# Mutating a minibinder against an Enterococcus BD-FAE-like protein

The target was a BD-FAE-like domain-containing protein from Enterococcus.

Target sequence: MKILPITMEDTQNKLTVHAMGYVMDTIPEIDPNRRRPAIIICPGGGYHRLSPRESEPVAIQMLALGYQAFILQYSVDAESFYPKQLFQLAHLIRYVRQHAMEFTVDPEKIVVAGFSAVGHLT

Starting binder: DEELRRLYPGATLTPVILKVTYPDGEEEELDTVIVVYAKSQEEIERKIRRWFMRESSVKEVEVRRRPNGLILSVRLN

The two are predicted to dock like this:
């Protein structure tokens, strides 16, 4: 198992994405060509935001179910507010798909789990 | 969905298929739910469009209705 910090910058759009990857290694003796589905975990927003530490047990449970797991990390400033979080999520999905070989991920089996995008409501 | 109704009583839970198009033409799609306080479908669509157009990364937003929600097409700079 590898724990991989992920950072992506889109300077043109002033968007930075932080995530933590939880990636199981291949077991060559059992299935050297195994590719796992990926799950992207989006901790909820608001005043009780889950830290990466609080989301880690969820990621570990998903590994046991056969997923590679990725936790989307929010910055603590206002730039991480909705809808910016949706674009951060989209960038992470793109990143996982682009690096599917490195992560041993099936690029056609990427799912998102967590709260629905919760914007500031009027 | 039950938790969202409890957290946001009286809000409309709007299912959205979000299609994000990058400058190189690559597209990513995700399914989500947007919580909106509104009195009409037209108001829901207007509020969602304004939300996304406020982002500096957004070049263009198109909102289309579907039987069980919205398709939101967003082009990035």
């Amino acid at each position: 198992m590898k724990i991989l910090p992920i950072t992506m910058e889109d300077t043109q759009n002033k968007l930075t994405v932080h995530a933590m990857g939880y990636v199981m290694d291949t077991i060559p003796e059992i299935d050297p060509n195994r590719r796992r589905p990926a799950i992207i975990i989006c901790p909820g927003g608001g005043y009780h935001r889950l830290s990466p530490r609080e989301s880690e047990p969820v990621a570990i449970q998903m590994l046991a179910l056969g997923y590679q797991a990725f936790i989307l990390q929010y910055s603590v400033d206002a730039e991480s507010f909705y809808p910016k979080q949706l674009f951060q999520l989209a960038h992470l999905i793109r990143y996982v798909r682009q690096h599917a070989m490195e992560f041993t991920v099936d690029p056609e089996k990427i799912v998102v789990a967590g709260f629905s995008a919760v914007g500031h409501l009027t | 969905d039950e938790e969202l109704r409890r957290l946001y009583p009286g809000a409309t839970l709007t299912p959205v298929i979000l299609k994000v198009t990058y400058p190189d033409g690559e597209e990513e799609e995700l399914d989500t739910v947007i919580v909106v306080y509104a009195k009409s479908q037209e108001e829901i669509e207007r509020k969602i469009r304004r939300w996304f157009m406020r982002e500096s990364s957004v070049k263009e937003v198109e909102v289309r209705r579907r039987p069980n929600g919205l398709i939101l097409s967003v082009r990035l700079n």

All structures and binding effects here come from computation, not experiment.

## The first helix and second strand

Round 1 made E3L and L4Y in the binder's first helix. Glu3 had no consistent partner, and Leu4 only brushed the target's Ser116 and Val118. The pair ranked lower than the start. It could not be placed reliably on the target, leaving the cause unclear.

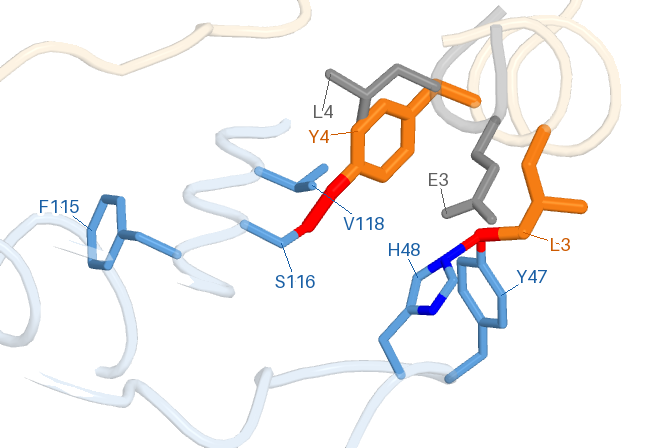
E3L and L4Y, with old side chains gray, new ones orange and target residues, including Ser116 and Val118, blue. Dashes in these pictures mark polar contacts in a single prediction; the text follows the consensus of the predictions, so the two can differ.

Round 2 tried V36K on the second strand, where Val36 grazed the target's Leu121. This was a predicted loss. No dependable binding arrangement emerged, but lysine may suit this strand less than a β-branched, nonpolar valine.

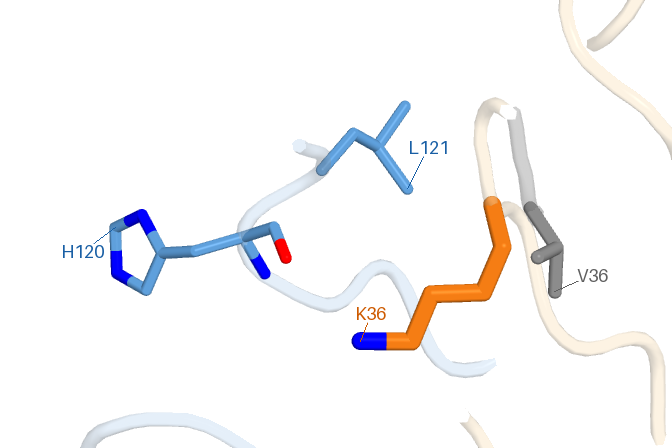
V36K overlaid on the earlier pose, beside target His120 and Leu121.

## The face against the target's helix

Round 3 combined Y22T and E55L. On the first strand, Tyr22 hydrogen-bonded to the target's His91 side chain and Ala90 and His91 backbone, and rested against His91 and Arg94. Glu55, in a loop, lay against target Pro83, Lys84 and Phe87. The variant was a poorer predicted binder, with uncertain placement. Threonine probably lacked tyrosine's reach, though either mutation could be responsible.

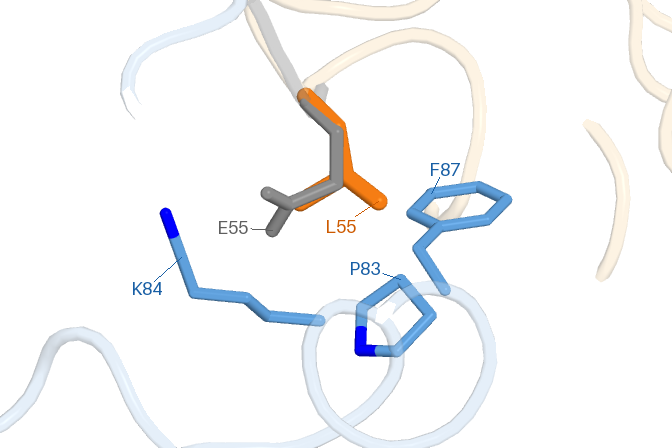
E55L overlaid on the earlier pose, with target Pro83, Lys84 and Phe87.

In round 4, F52I replaced a second-helix ring that sat against the target's Pro83, Leu86 and Phe87. It ranked lower. The modelled complex was unreliable, but a shorter, branched side chain plausibly covers this hydrophobic patch less well.

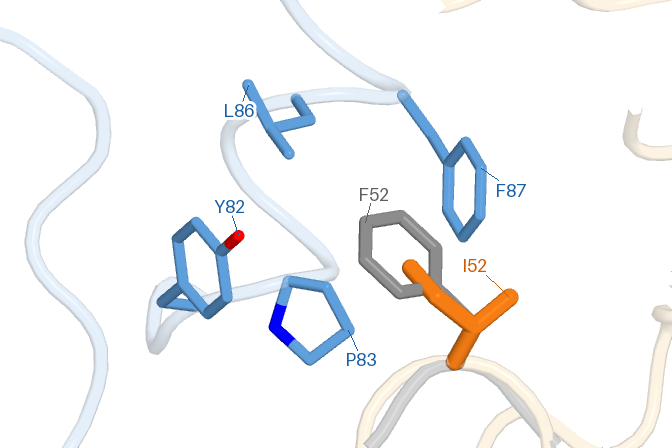
F52I overlaid on the earlier pose, with target Pro83, Leu86 and Phe87.

Round 5 paired V20M with Y22Q on the first strand. Val20 touched the target's Phe87 and Ala90, beside Tyr22's hydrogen bonds. The result was expected to be a weaker binder and had no clear position on the target. Methionine may have crowded the site, or glutamine may have been a poor substitute for the ring.

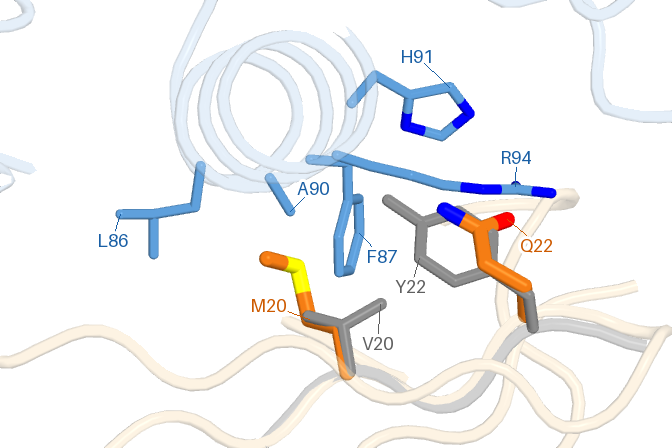
V20M and Y22Q overlaid on the earlier pose, with target Phe87, Ala90 and His91.

Round 6 brought K47Y and E55I. Lys47, on the second helix, skimmed the target's Thr122, while Glu55 met target Pro83, Lys84 and Phe87. A predicted loss followed, without a trustworthy complex. Both nonpolar replacements of Glu55 removed a negative charge near target Lys84, which might matter, but neither was tested alone.

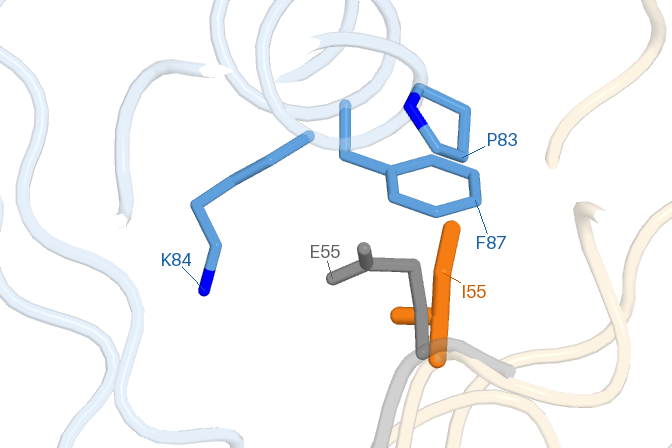
E55I overlaid on the earlier pose, with target Pro83, Lys84 and Phe87.

Round 7 made E28L and V74R. Glu28, on the second strand, touched the target's Ile93 and Arg94 and formed a salt bridge with its Arg97. Val74, on the fourth strand, touched target Phe87. The ranking was essentially unchanged, and neither mutation was kept. Leu28 met target Ile93 and Arg97, and Arg74 met target Leu86 and Phe87, but the binder sat differently, which complicates comparison.

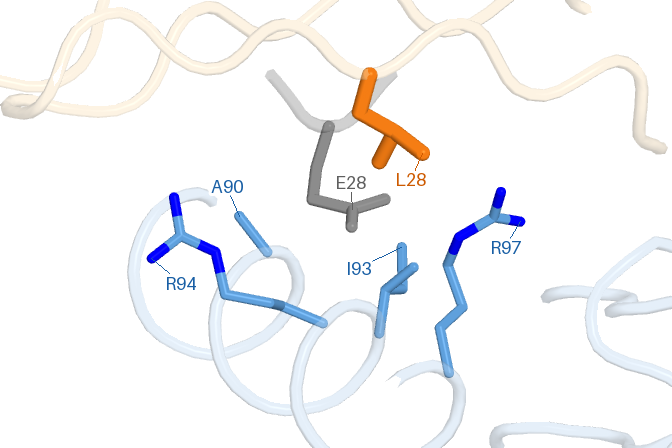
E28L beside target Ile93, Arg94 and Arg97.

Round 8 combined Y8T, at a loop residue touching the target's Val118, with E28D, which shortened the acid paired with target Arg97. The design ranked lower and could not be positioned with confidence. Lost reach at either site could explain this. The start remained the best design so far.

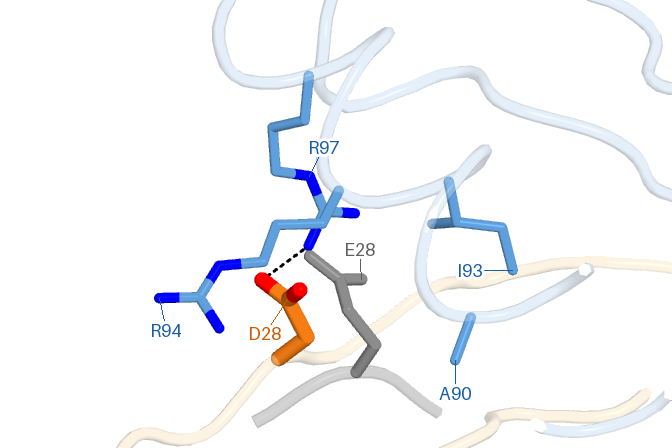
E28D beside target Ala90, Ile93, Arg94 and Arg97.

## The target's loops and the His91 site

In round 9, V35P changed a second-strand valine that only grazed the target's Leu121. This was a better predicted binder and became the best design so far. Pro35 lay against target His120 and made a backbone hydrogen bond with Leu121. The binder's Ile34 also reached Leu121, and its Lys47 bonded to the backbone of target Thr122. Meanwhile, binder Thr32 and Trp51 lost target Ala117 and Gly119, respectively. Proline restricts the backbone and may have favored a shape that suited this loop.

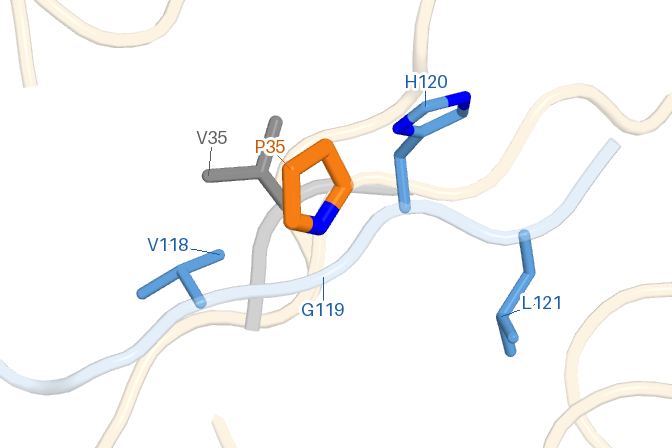
V35P beside target Val118, Gly119, His120 and Leu121.

Round 10 added E3Q and Y22D. Glu3 now touched the target's Tyr47, and Tyr22 still bonded to target Ala90 and His91. The predicted loss was large, and no reliable complex was found. Removal of the Tyr22 ring and hydroxyl seems the likelier cause, though it was not isolated.

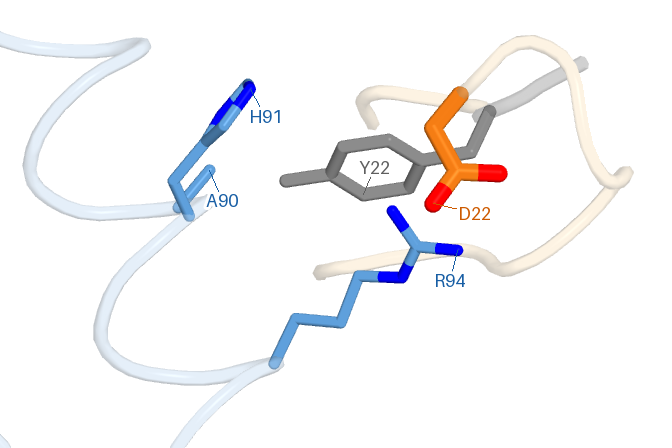
Y22D overlaid on the earlier pose, with target Ala90, His91 and Arg94.

Round 11 tried L7R in the first helix and S57G in a loop. Leu7 had been in faint contact with the target's Tyr47, and Ser57 rested against target Asn13. The pair ranked higher and was carried forward. Arg7 hydrogen-bonded to the backbone of target Gly46, while Gly57 only brushed target Gln12 and Asn13. Arginine's reach, glycine's backbone freedom or both may have helped.

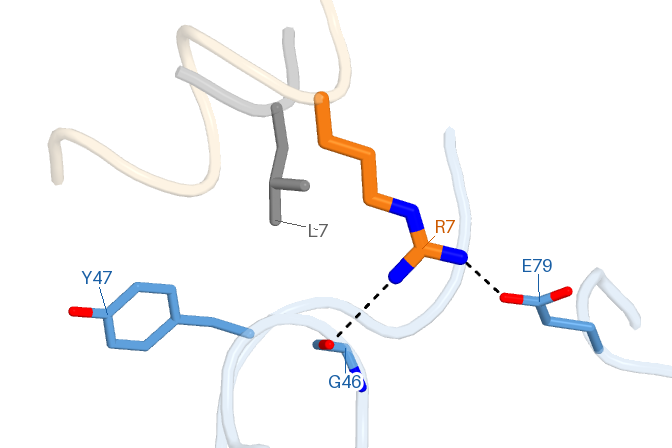
L7R beside target Gly46, Tyr47 and Glu79.

Round 12 combined Y22T, facing the target's His91, with W51I on the second helix, where Trp51 lay against target Tyr82 and Leu121. This was expected to be a much weaker binder. Thr22 still touched His91 but made none of tyrosine's hydrogen bonds, and Ile51 scarcely reached target Tyr82 and Pro83. The binder's Glu26 also lost its salt bridge to target Arg94. Shrinking both aromatics probably loosened two separate patches.

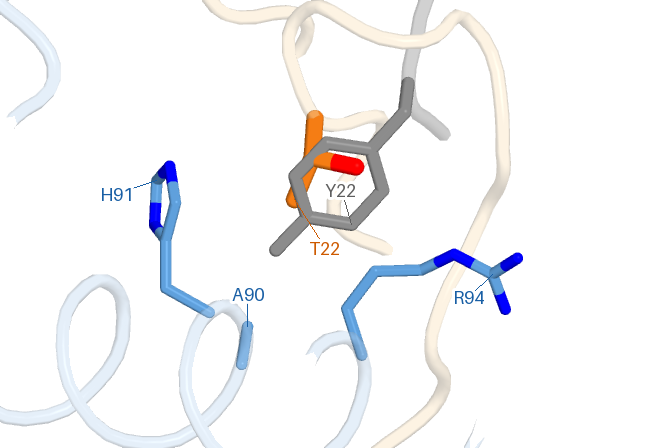
Y22T beside target Ala90, His91 and Arg94.

## Along the target's helix and at the binder's tail

Round 13 made E28V and L30I on the second strand. Glu28 touched the target's Ile93 and Arg94 and paired with its Arg97, while Leu30 covered target Leu89, Ala90 and Ile93. The result was a predicted gain, and both mutations were kept. Val28 nestled against target Ala90, Ile93 and Arg94, and Ile30 retained leucine's partners. Target Arg97 now formed a salt bridge with binder Glu26 and a hydrogen bond with the backbone of binder Glu27, although binder Glu3 and Val20 lost target Tyr47 and Phe87, respectively. The β-branched pair may have steadied the strand while its neighbors took over the arginine.

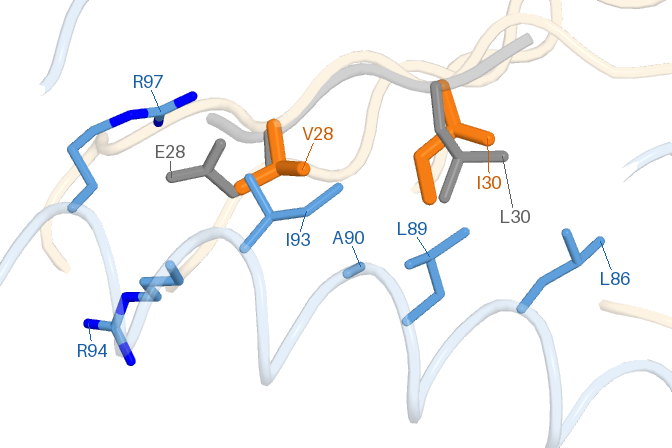
E28V and L30I beside target Leu89, Ala90, Ile93, Arg94 and Arg97.

In round 14, N77L altered the binder's C-terminal residue, which lightly touched the target's Gln12. The design ranked about level, and the mutation was dropped. Leucine made the same marginal contact, suggesting this side chain contributed little.

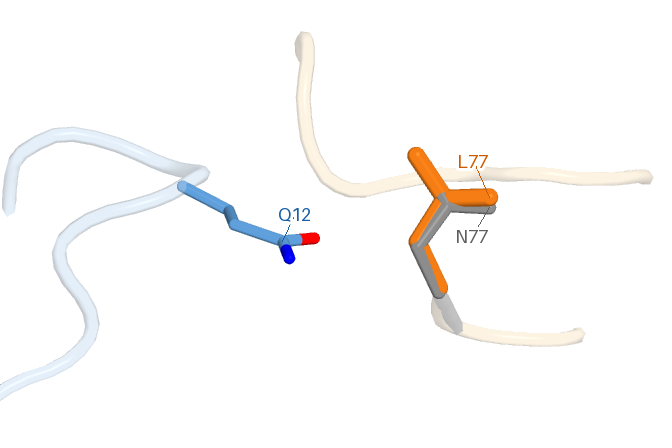
N77L beside target Gln12.

Round 15 tested F52Y, adding a hydroxyl to the ring against the target's Pro83 and Phe87. It gave a poorer predicted binder. Tyr52 kept both partners, so the contacts do not explain the result. A polar group may be costly in this nonpolar patch.

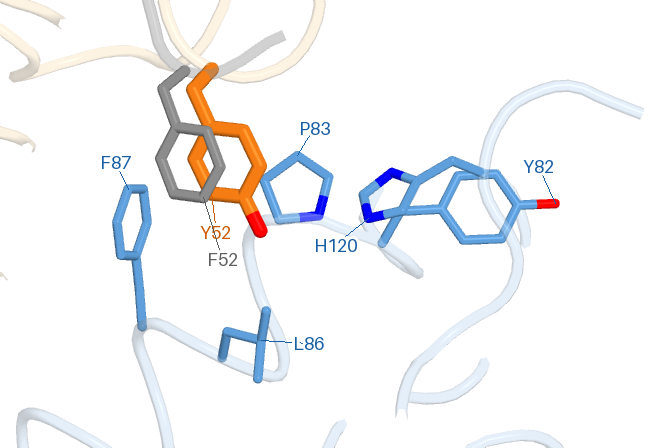
F52Y among target Tyr82, Pro83, Leu86 and Phe87.

Round 16 paired E26Y with I30V on the second strand. Glu26 formed salt bridges with the target's Arg94 and Arg97 and a hydrogen bond with its Gln98, while Ile30 covered target Leu89, Ala90 and Ile93. The variant ranked lower than the best design so far. Tyr26 touched both arginines without balancing their charge, Val30 reached only Leu89, and binder Glu27 lost its backbone bond to Arg97. Either mutation could account for the drop.

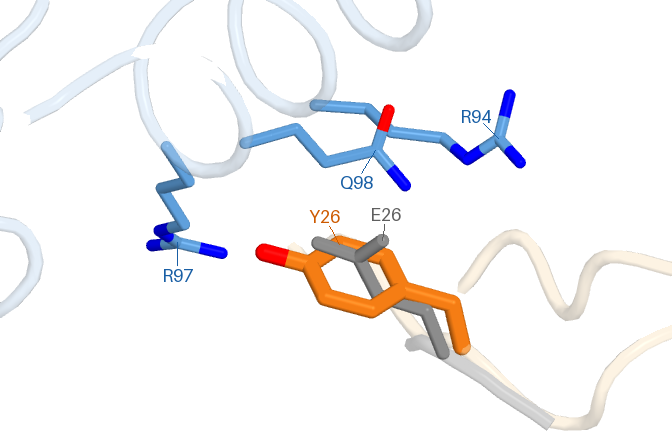
E26Y beside target Arg94, Arg97 and Gln98.

Round 17 made D24R and V28Y. Asp24, in a loop, formed a salt bridge with the target's Arg94, and Val28 sat against target Ala90, Ile93 and Arg94. A large predicted loss resulted. Arg24 found no stable partner, and Tyr28 exchanged Ala90 for target Arg97, which lost its bonds to binder Glu26 and Glu27. Charge repulsion and added bulk may both have disturbed this network.

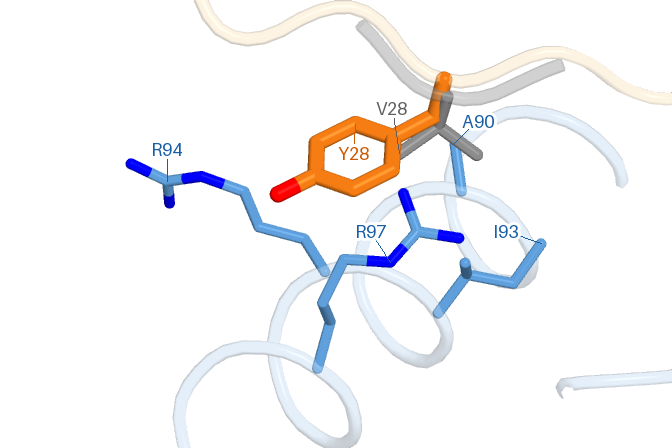
V28Y beside target Ala90, Ile93, Arg94 and Arg97.

## The whole interface

The best design overall came from round 13 and carried L7R, E28V, L30I, V35P and S57G. It ranked far higher than the start, with a confidently predicted interface.

Final binder: DEELRRRYPGATLTPVILKVTYPDGEEVEIDTVIPVYAKSQEEIERKIRRWFMRESGVKEVEVRRRPNGLILSVRLN

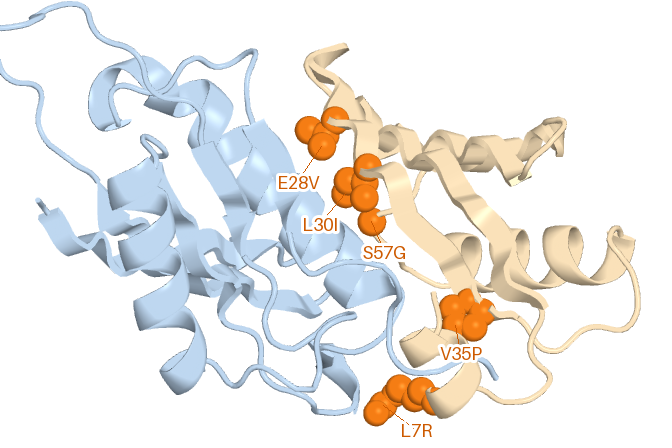
The final complex, with the target pale blue, the binder pale orange and side chains changed from the start as orange spheres.

Along the target's helix, the predictions favored a binder with Tyr22 hydrogen-bonding at His91 and Phe52 against Pro83 and Phe87. Compact nonpolar residues at binder positions 20, 28 and 30 suited the patch around target Ala90 and Ile93, while binder Val58, Val74 and Leu76 surrounded Phe87. Acids suited the charged edges, with binder Asp24 and Glu26 meeting the target's arginines and Glu55 its Lys84.

At the target's loops, the predictions favored binder Pro35, the large ring of Trp51, and Arg7 together with Gly57. In the final model, Pro35 lay against target Ala117, Arg7 touched target His48, and the Gly57 backbone bonded to target Gln12 and Asn13.

The predictions disfavored isoleucine or tyrosine at binder position 52 and lysine at 36. On the less direct evidence of paired mutations, they also argued against shrinking Tyr22 or Trp51 and against replacing the acids at 24, 26 and 55.